# Side-chain changes in a nanobody designed against *Chelonia mydas* ribonuclease

The target is ribonuclease from *Chelonia mydas*: ETRYEKFLRQHVDYPRTAAPDTRTYCNQMMQRRGMTSPVCKFTNTFVHASAASITTICGPGGAPAGGNLRDSTASFALTTCRLQGGSQRPPCNYNGGTSTQRIRIACDGGLPVHYDRAI

The starting nanobody, numbered sequentially along its chain, is: EVQLLESGGGEVQPGGSLRLSCAASGFFFSDDLMSWYRQAPGKQREWVSTIDDEGATLYAESVKGRFTISRDNAKNTLYLQMSSLRAEDTAVYYCATFEFGPIGGYGGSSDYWGQGTLVTVKP

The two are predicted to dock like this:
Amino acid sequence: ETRYEKFLRQHVDYPRTAAPDTRTYCNQMMQRRGMTSPVCKFTNTFVHASAASITTICGPGGAPAGGNLRDSTASFALTTCRLQGGSQRPPCNYNGGTSTQRIRIACDGGLPVHYDRAI
Amino acid sequence: EVQLLESGGGEVQPGGSLRLSCAASGFFFSDDLMSWYRQAPGKQREWVSTIDDEGATLYAESVKGRFTISRDNAKNTLYLQMSSLRAEDTAVYYCATFEFGPIGGYGGSSDYWGQGTLVTVKP
Repeated sequence: ETRYEKFLRQHVDYPRTAAPDTRTYCNQMMQRRGMTSPVCKFTNTFVHASAASITTICGPGGAPAGGNLRDSTASFALTTCRLQGGSQRPPCNYNGGTSTQRIRIACDGGLPVHYDRAI
Repeated sequence: EVQLLESGGGEVQPGGSLRLSCAASGFFFSDDLMSWYRQAPGKQREWVSTIDDEGATLYAESVKGRFTISRDNAKNTLYLQMSSLRAEDTAVYYCATFEFGPIGGYGGSSDYWGQGTLVTVKP
């Protein structure tokens, strides 16, 4: 798996997968995308835009933010999933929240390779 | 290959402080969560704290308010600042990271551990 493929698996869900609520979305998607084994990943953000749209941040759709980091010009629909409880031991239970924010990502060879934060 | 090397352990009086470091190599440090675990003699290894790739932190209840986890992505180094140390904090402390690979695919999930650094809080 390349870093770009890992970014797509962990951080891109477009069109947004249907779920009855954000908690169910997070529990399903964290498991489906392989972030609940061997431990529960604590926080993960899904970006609800096409890979092409997100990739523009690595070119004209973003601005340098230090090192290989770039800040998007546009805002993106996001779902941020956060582990509930005081333990990373499975089974994993998540809460989620939605937002529309600009994002900071890392780019390598013109492709997204790391999600850093919402800004 | 993933390598994790802890340092900064030693002997300390109750109420004292120590700062543990974990030097990381062989992976993209900024992409992964990093955790501290500890193992006291005769006990199972227990989770202490995690900092994720988005900067959020989580602490075990037993250390909350006394320990601070941080990371320096430029130096590929994880830290644990320990204060108000107690005898029950005596343990070998390990840093760990976890690869979250695709389910059922090549490069599946893995865990990586350092060799540990001993912290002894004198009685």

Every structure and binding outcome described here comes from computation rather than experiment.

## 1. F28Q

The takeaway for F28Q is that predicted binding holds steady. In CDR1, Phe28 rests against target Arg3, and glutamine does the same, suggesting that this contact does not require an aromatic ring. The starting design remains the baseline.

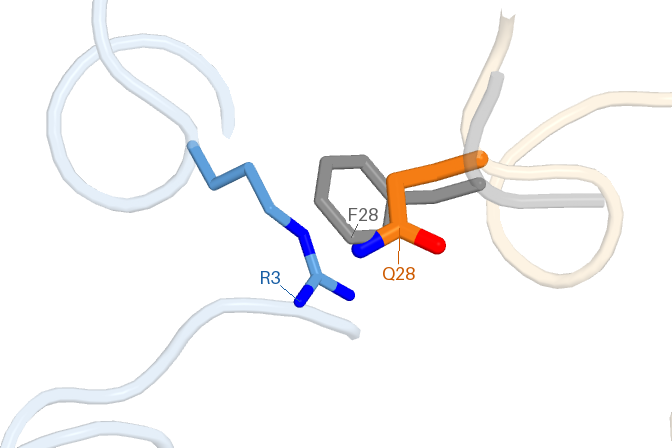
F28Q beside target Arg3, with the old side chain in gray, the new one in orange and target residues in blue. Only one of the repeated predictions is pictured each time, with dashes for its possible hydrogen bonds; the description keeps to bonds found in a majority of the models.

## 2. A56G

The modelled interface after A56G is plausibly a little more stable. Ala56 in CDR2 lies against target Phe42, whereas glycine only grazes it. Reduced contact does not itself explain a gain, but removing the methyl group may ease crowding or let the loop turn more comfortably. A56G enters the baseline.

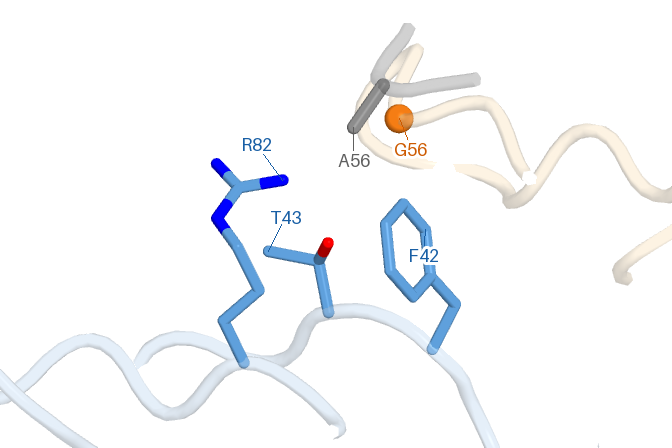
A56G with target Phe42, Thr43 and Arg82.

## 3. F28Y

With F28Y, predicted binding holds steady. Tyrosine meets target Arg3 as phenylalanine does, and its hydroxyl finds no hydrogen-bond partner on the target. Elsewhere, binder Ser35 gains a hydrogen bond to target Gln88 without evident benefit. The baseline keeps Phe28.

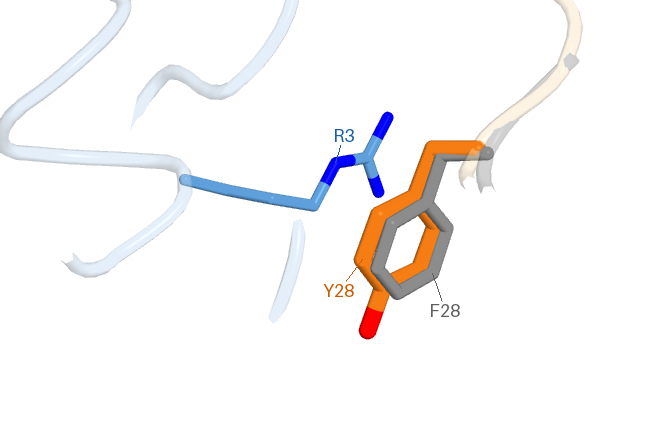
F28Y beside target Arg3.

## 4. L33Q/P102A

For L33Q/P102A, the upshot is essentially unchanged predicted binding. In CDR1, Gln33 preserves leucine's packing against target Lys41 and adds hydrogen bonds to the target's Phe42 backbone and Gln88. In CDR3, Ala102 largely gives up proline's contact with target Glu1 and Arg9, while binder Asp52 loses its bond to the target's Thr43 backbone. Gains and losses may cancel, or each change may matter little. Neither is kept.

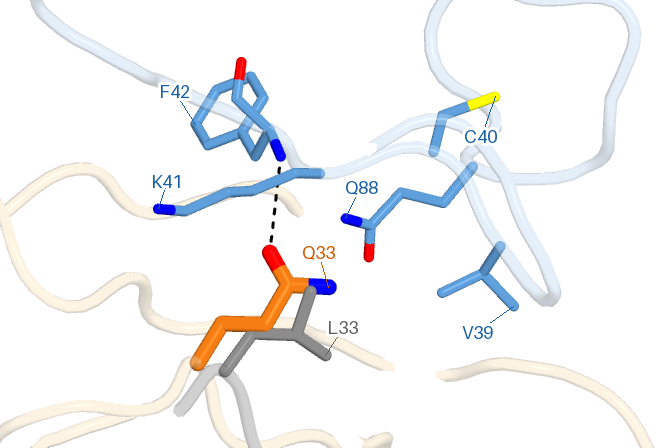
L33Q with target Val39, Cys40, Lys41, Phe42 and Gln88.

## 5. F100W

The interface after F100W is predicted to be far less stable. Phe100 in CDR3 sits against target Met35, Ser37, Val39 and Lys41, with its backbone hydrogen-bonded to Arg9. Tryptophan exchanges the Ser37 contact for Gly34 and bonds to the Val39 backbone.

However, the nanobody shifts on the target, separating binder Leu33 from target Lys41 and binder Thr50 from target Gln88. In this sequence background, accommodating the larger ring appears to cost contacts elsewhere. Phe100 stays.

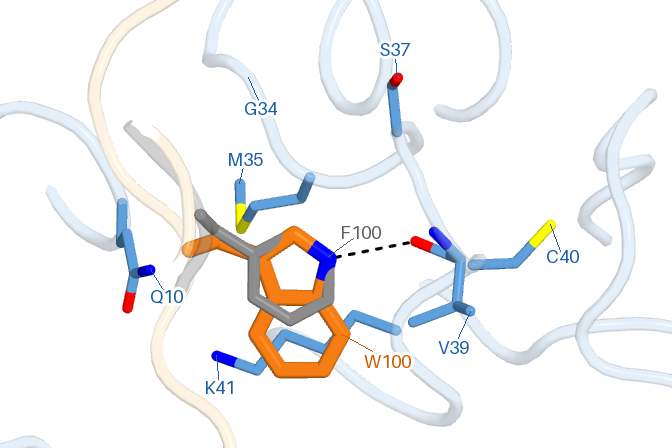
F100W among target Gln10, Gly34, Met35, Ser37, Val39, Cys40 and Lys41.

## 6. P102A

With P102A alone, binding is expected to hold steady. Alanine again scarcely reaches target Glu1 and Arg9, while neighbouring binder Ile103 leaves target Arg32 for Glu1 and Glu5. The proline's packing seems dispensable, perhaps because the loop finds substitutes. The baseline is unchanged.

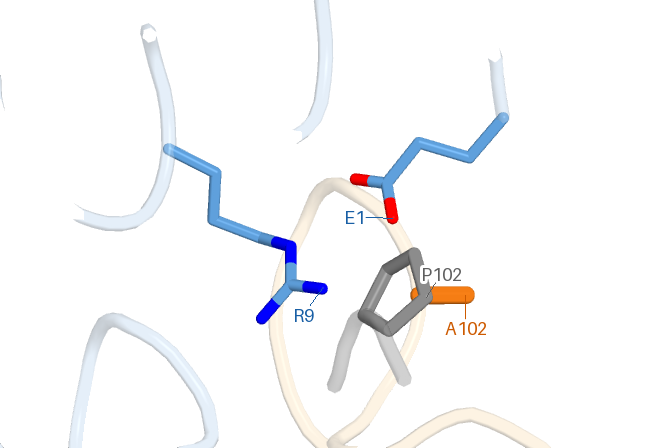
P102A with target Glu1 and Arg9.

## 7. T57I

The takeaway for T57I is that predicted binding improves. Threonine and isoleucine alike only skim target Phe42 from this CDR2 position, so the contacts do not explain the gain. Isoleucine keeps the β-branched shape while removing the hydroxyl, and might act through the nanobody's own conformation. T57I joins A56G in the baseline.

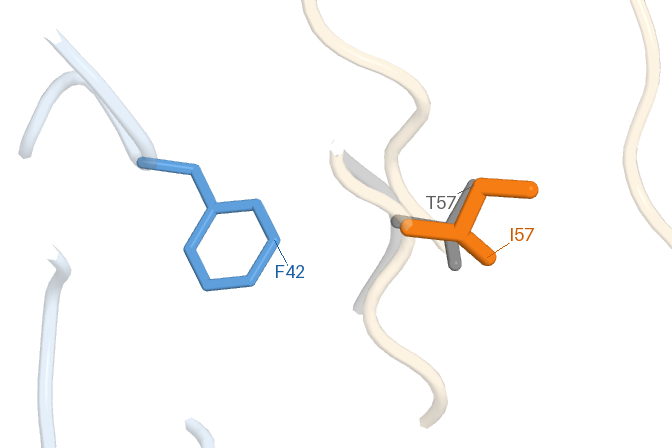
T57I near target Phe42.

## 8. G101S

After G101S, the modelled interface is plausibly as stable as before. Neither residue at this CDR3 position makes much contact with target Arg9 or Gly34. Along the loop, binder Tyr106 and Ser110 reach target Glu1 and Pro38 respectively, while binder Ile103 leaves target Gly34. The rearrangement offers no evident advantage, and Gly101 stays.

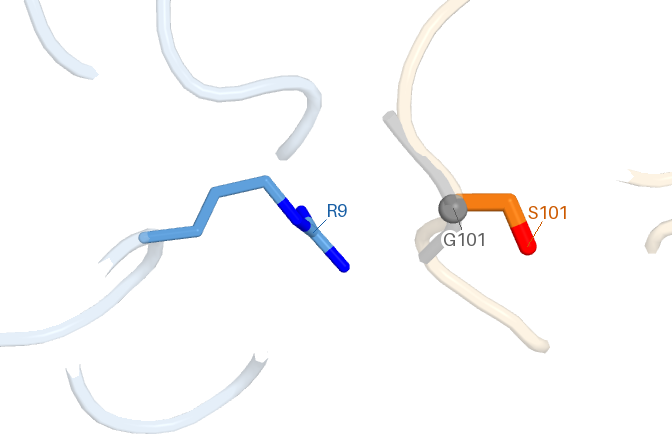
G101S near target Arg9.

## 9. F28D

With F28D, predicted binding weakens. Aspartate replaces the ring's packing with a salt bridge to target Arg3, but binder Asp31 loses its own bridge to that arginine and pairs with target Lys6. Binder Leu58 also leaves target Gly86. The new carboxylate may simply compete with an existing one in an already acidic loop, a problem that neutral glutamine and tyrosine avoid. The change is dropped.

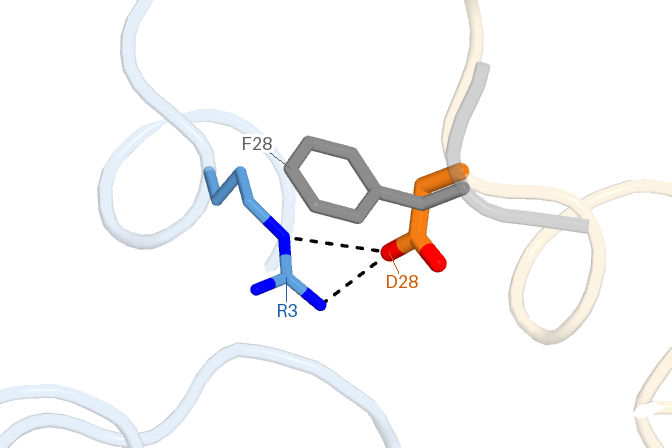
F28D beside target Arg3.

## 10. S35D

For S35D, the conclusion is that computed binding holds steady. Aspartate, like serine at this CDR1 position, hydrogen-bonds to target Gln88. Binder Tyr37 gains a bond to the same glutamine while binder Thr50 loses its packing there, so the added charge seems mainly to redistribute contacts. Ser35 is retained.

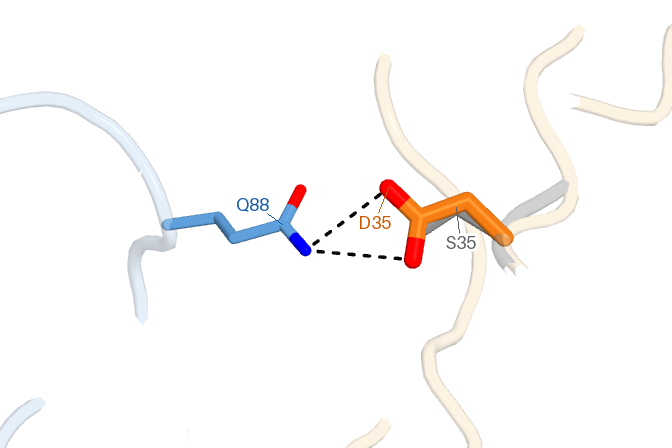
S35D beside target Gln88.

## 11. S110L

The modelled interface after S110L is plausibly less stable. Ser110 in CDR3 lies at the fringe of target Pro38, and leucine finds no consistent target contact. Binder Phe98 loses its packing against target Pro38 and Val39, although binder Phe100 picks up Pro38. The bulkier residue may therefore disturb the loop's arrangement. The baseline keeps serine.

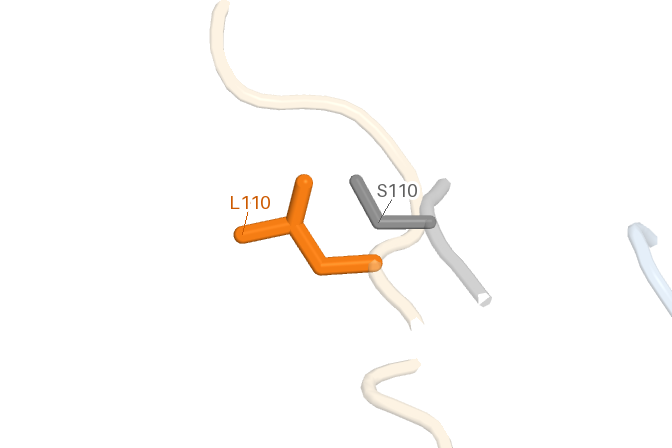
S110L, with no target residue close enough to be drawn.

## 12. L33Q/L58N

With L33Q/L58N, predicted binding improves. Gln33 retains the contact with target Lys41 and hydrogen-bonds to the backbone of Cys40 and Phe42, which a leucine side chain cannot do. In CDR2, Asn58 stays against target Phe42 but gives up Gly86. Framework Trp47 gains contact with target Gln88, and binder Asp52 again loses its bond to the target's Thr43 backbone.

The glutamine's bonds are an attractive explanation, yet L33Q brings no gain alongside P102A in variant 4, and neither change is tested alone. Credit belongs to the pair, and both enter the baseline.

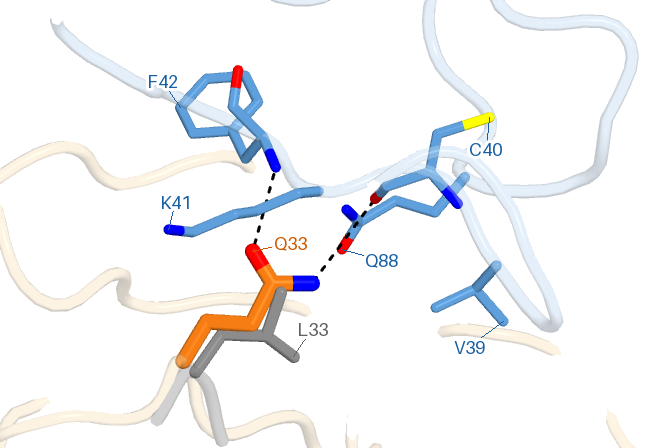
L33Q with target Val39, Cys40, Lys41, Phe42 and Gln88.

## 13. F28Y/F100W

The takeaway for F28Y/F100W is that predicted binding stays level. Tyr28 maintains the contact with target Arg3. Trp100 occupies much the same patch as phenylalanine, again trading target Ser37 for Gly34 and bonding to the Val39 backbone. Binder Gln33, Trp47 and Phe98 lose packing against target Lys41, Gln88 and Pro38 respectively. The large penalty of variant 5 is absent, but this pair cannot show whether Tyr28 or the updated baseline is responsible. Neither change is adopted.

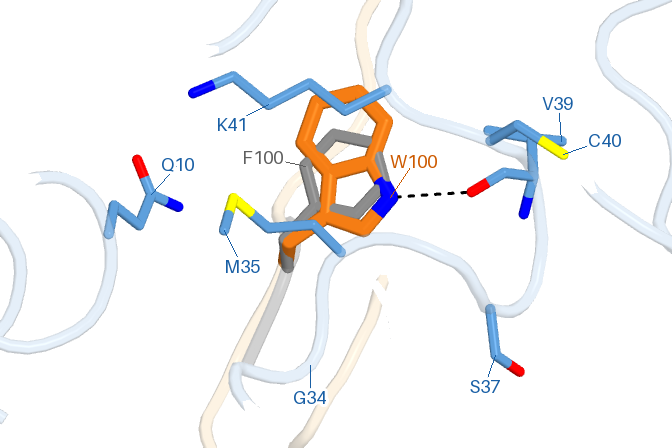
F100W with nearby target residues including Gly34, Met35, Val39, Cys40 and Lys41.

## 14. F100W

After F100W alone, the modelled interface is plausibly as stable as the baseline's. The bond to the target's Val39 backbone recurs, as do the packing losses at binder Gln33, Trp47 and Phe98. Tyr28 is thus unnecessary for tolerating tryptophan. Only T57I and L33Q/L58N distinguish this variant from variant 5, so they presumably help the interface accommodate the larger ring. With nothing gained, Phe100 remains.

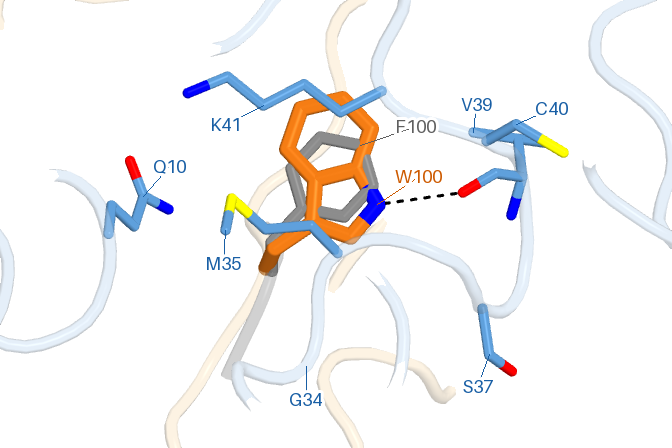
F100W among target Gln10, Gly34, Met35, Ser37, Val39, Cys40 and Lys41.

## 15. D31Y

With D31Y, computed binding holds steady. Asp31 in CDR1 forms a salt bridge with target Arg3 and a hydrogen bond to His114. Tyrosine instead bonds to target Asn68 and lies against Ala106 and His114, while binder Asp32 loses its bridge to target Lys6. The new contacts appear to offset the lost charge pairing without surpassing it. Asp31 is kept.

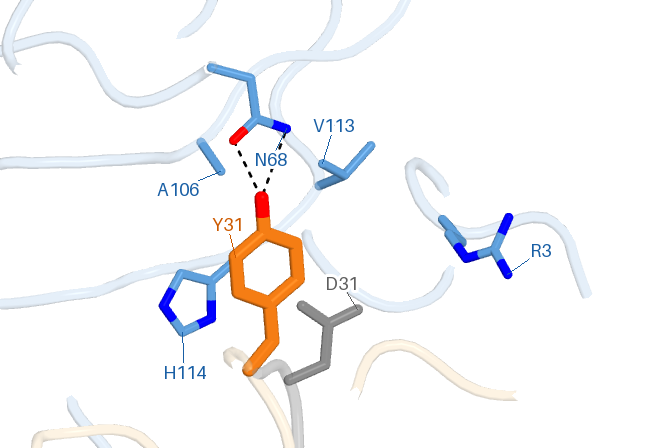
D31Y with target Arg3, Asn68, Ala106, Val113 and His114.

## 16. F98V

For F98V, the upshot is improved predicted binding. The smaller valine in CDR3 still covers target Pro38 and Val39, a nonpolar pair suited to an aliphatic partner. Binder Asp52 regains its bond to the target's Thr43 backbone and packs against that residue, and binder Asn58 bonds to target Gln88, although binder Asp31 loses its bond to target His114. Less bulk here may allow CDR2 to settle more closely. F98V is carried forward.

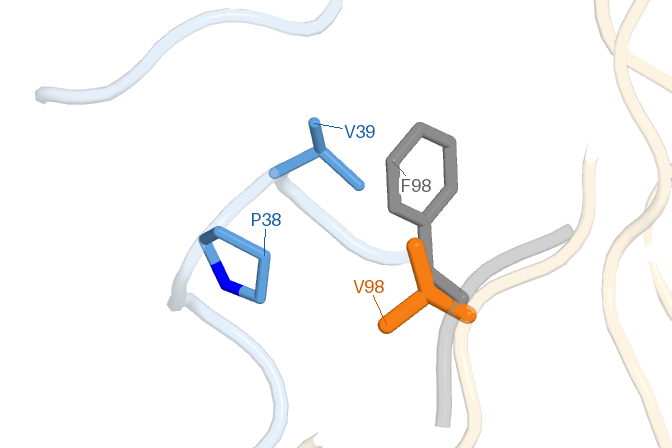
F98V beside target Pro38 and Val39.

## 17. G56L

The interface after G56L is predicted to be much less stable. Glycine only brushes target Phe42, Thr43 and Arg82, whereas leucine presses against the latter two. Binder Asp52 loses its packing with target Phe42 and its bond to the Thr43 backbone, and binder Thr50 leaves target Gln88. Together with the slight gain from A56G, this suggests that bulk here obstructs more useful neighbouring contacts. Gly56 stays.

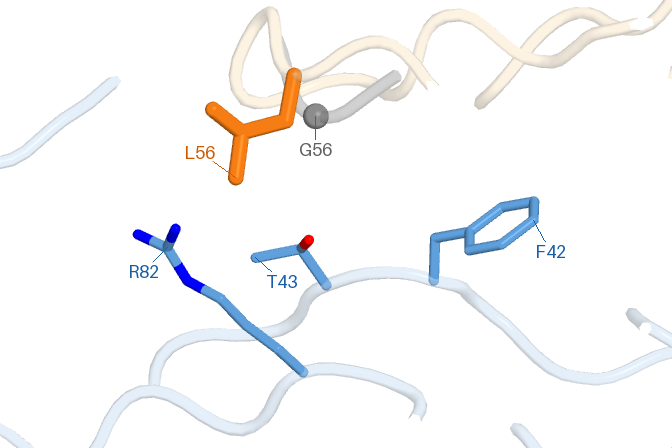
G56L with target Phe42, Thr43 and Arg82.

## 18. F100Y

With F100Y, binding is expected to stay about the same. Tyrosine keeps the packing against target Met35, Val39 and Lys41 and adds hydrogen bonds to the Val39 and Lys41 backbone. It gives up target Gly34, however, and binder Val98 loses contact with target Val39. The new bonds may only repay these losses and the cost of removing water from the hydroxyl. The baseline stands.

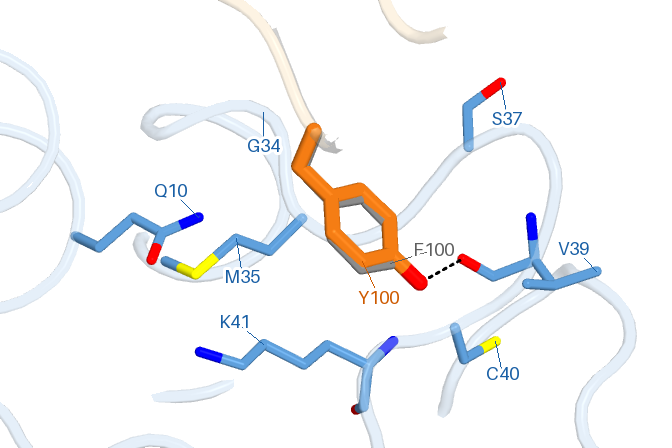
F100Y among target Gln10, Gly34, Met35, Ser37, Val39, Cys40 and Lys41.

## The final design and the target's preferences

The best design, variant 16, carries L33Q/A56G/T57I/L58N/F98V. It is predicted to bind far better than the starting nanobody, and its interface is modelled with confidence.

Its sequence is: EVQLLESGGGEVQPGGSLRLSCAASGFFFSDDQMSWYRQAPGKQREWVSTIDDEGGINYAESVKGRFTISRDNAKNTLYLQMSSLRAEDTAVYYCATVEFGPIGGYGGSSDYWGQGTLVTVKP

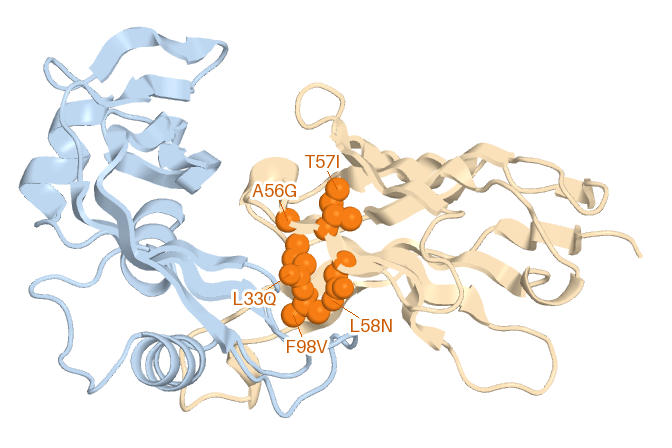
The final complex, with the target in pale blue, the binder in pale orange and side chains that differ from the start as orange spheres.

The predictions favor polar side chains along the target's Cys40–Thr45 stretch. Binder Gln33, Asp52 and Glu54 hydrogen-bond to its backbone, binder Asp53 pairs with target Lys41, and binder Asn58 spans target Phe42 and Gln88, with binder Trp47 and Thr50 also against that glutamine. Gln33 and Asn58 are supported as a pair. Nearby, glycine is preferred at binder position 56, and isoleucine at 57 for reasons the contacts leave open.

In CDR1, Asp31 and Asp32 complement target Arg3 and Lys6, although tyrosine is tolerated at 31, and position 28 accepts each neutral residue tried. In CDR3, the models favor compact, hydrophobic Val98 against target Pro38 and Val39. An aromatic ring at binder position 100 covers target Met35, Val39 and Lys41, and phenylalanine suffices.

The predictions argue against bulk at binder position 56, another acid at 28 and leucine at 110, while tryptophan at 100 is neutral at best and very costly in one background. Across these positions, a new contact appears worthwhile only if it outweighs what the neighbouring residues give up.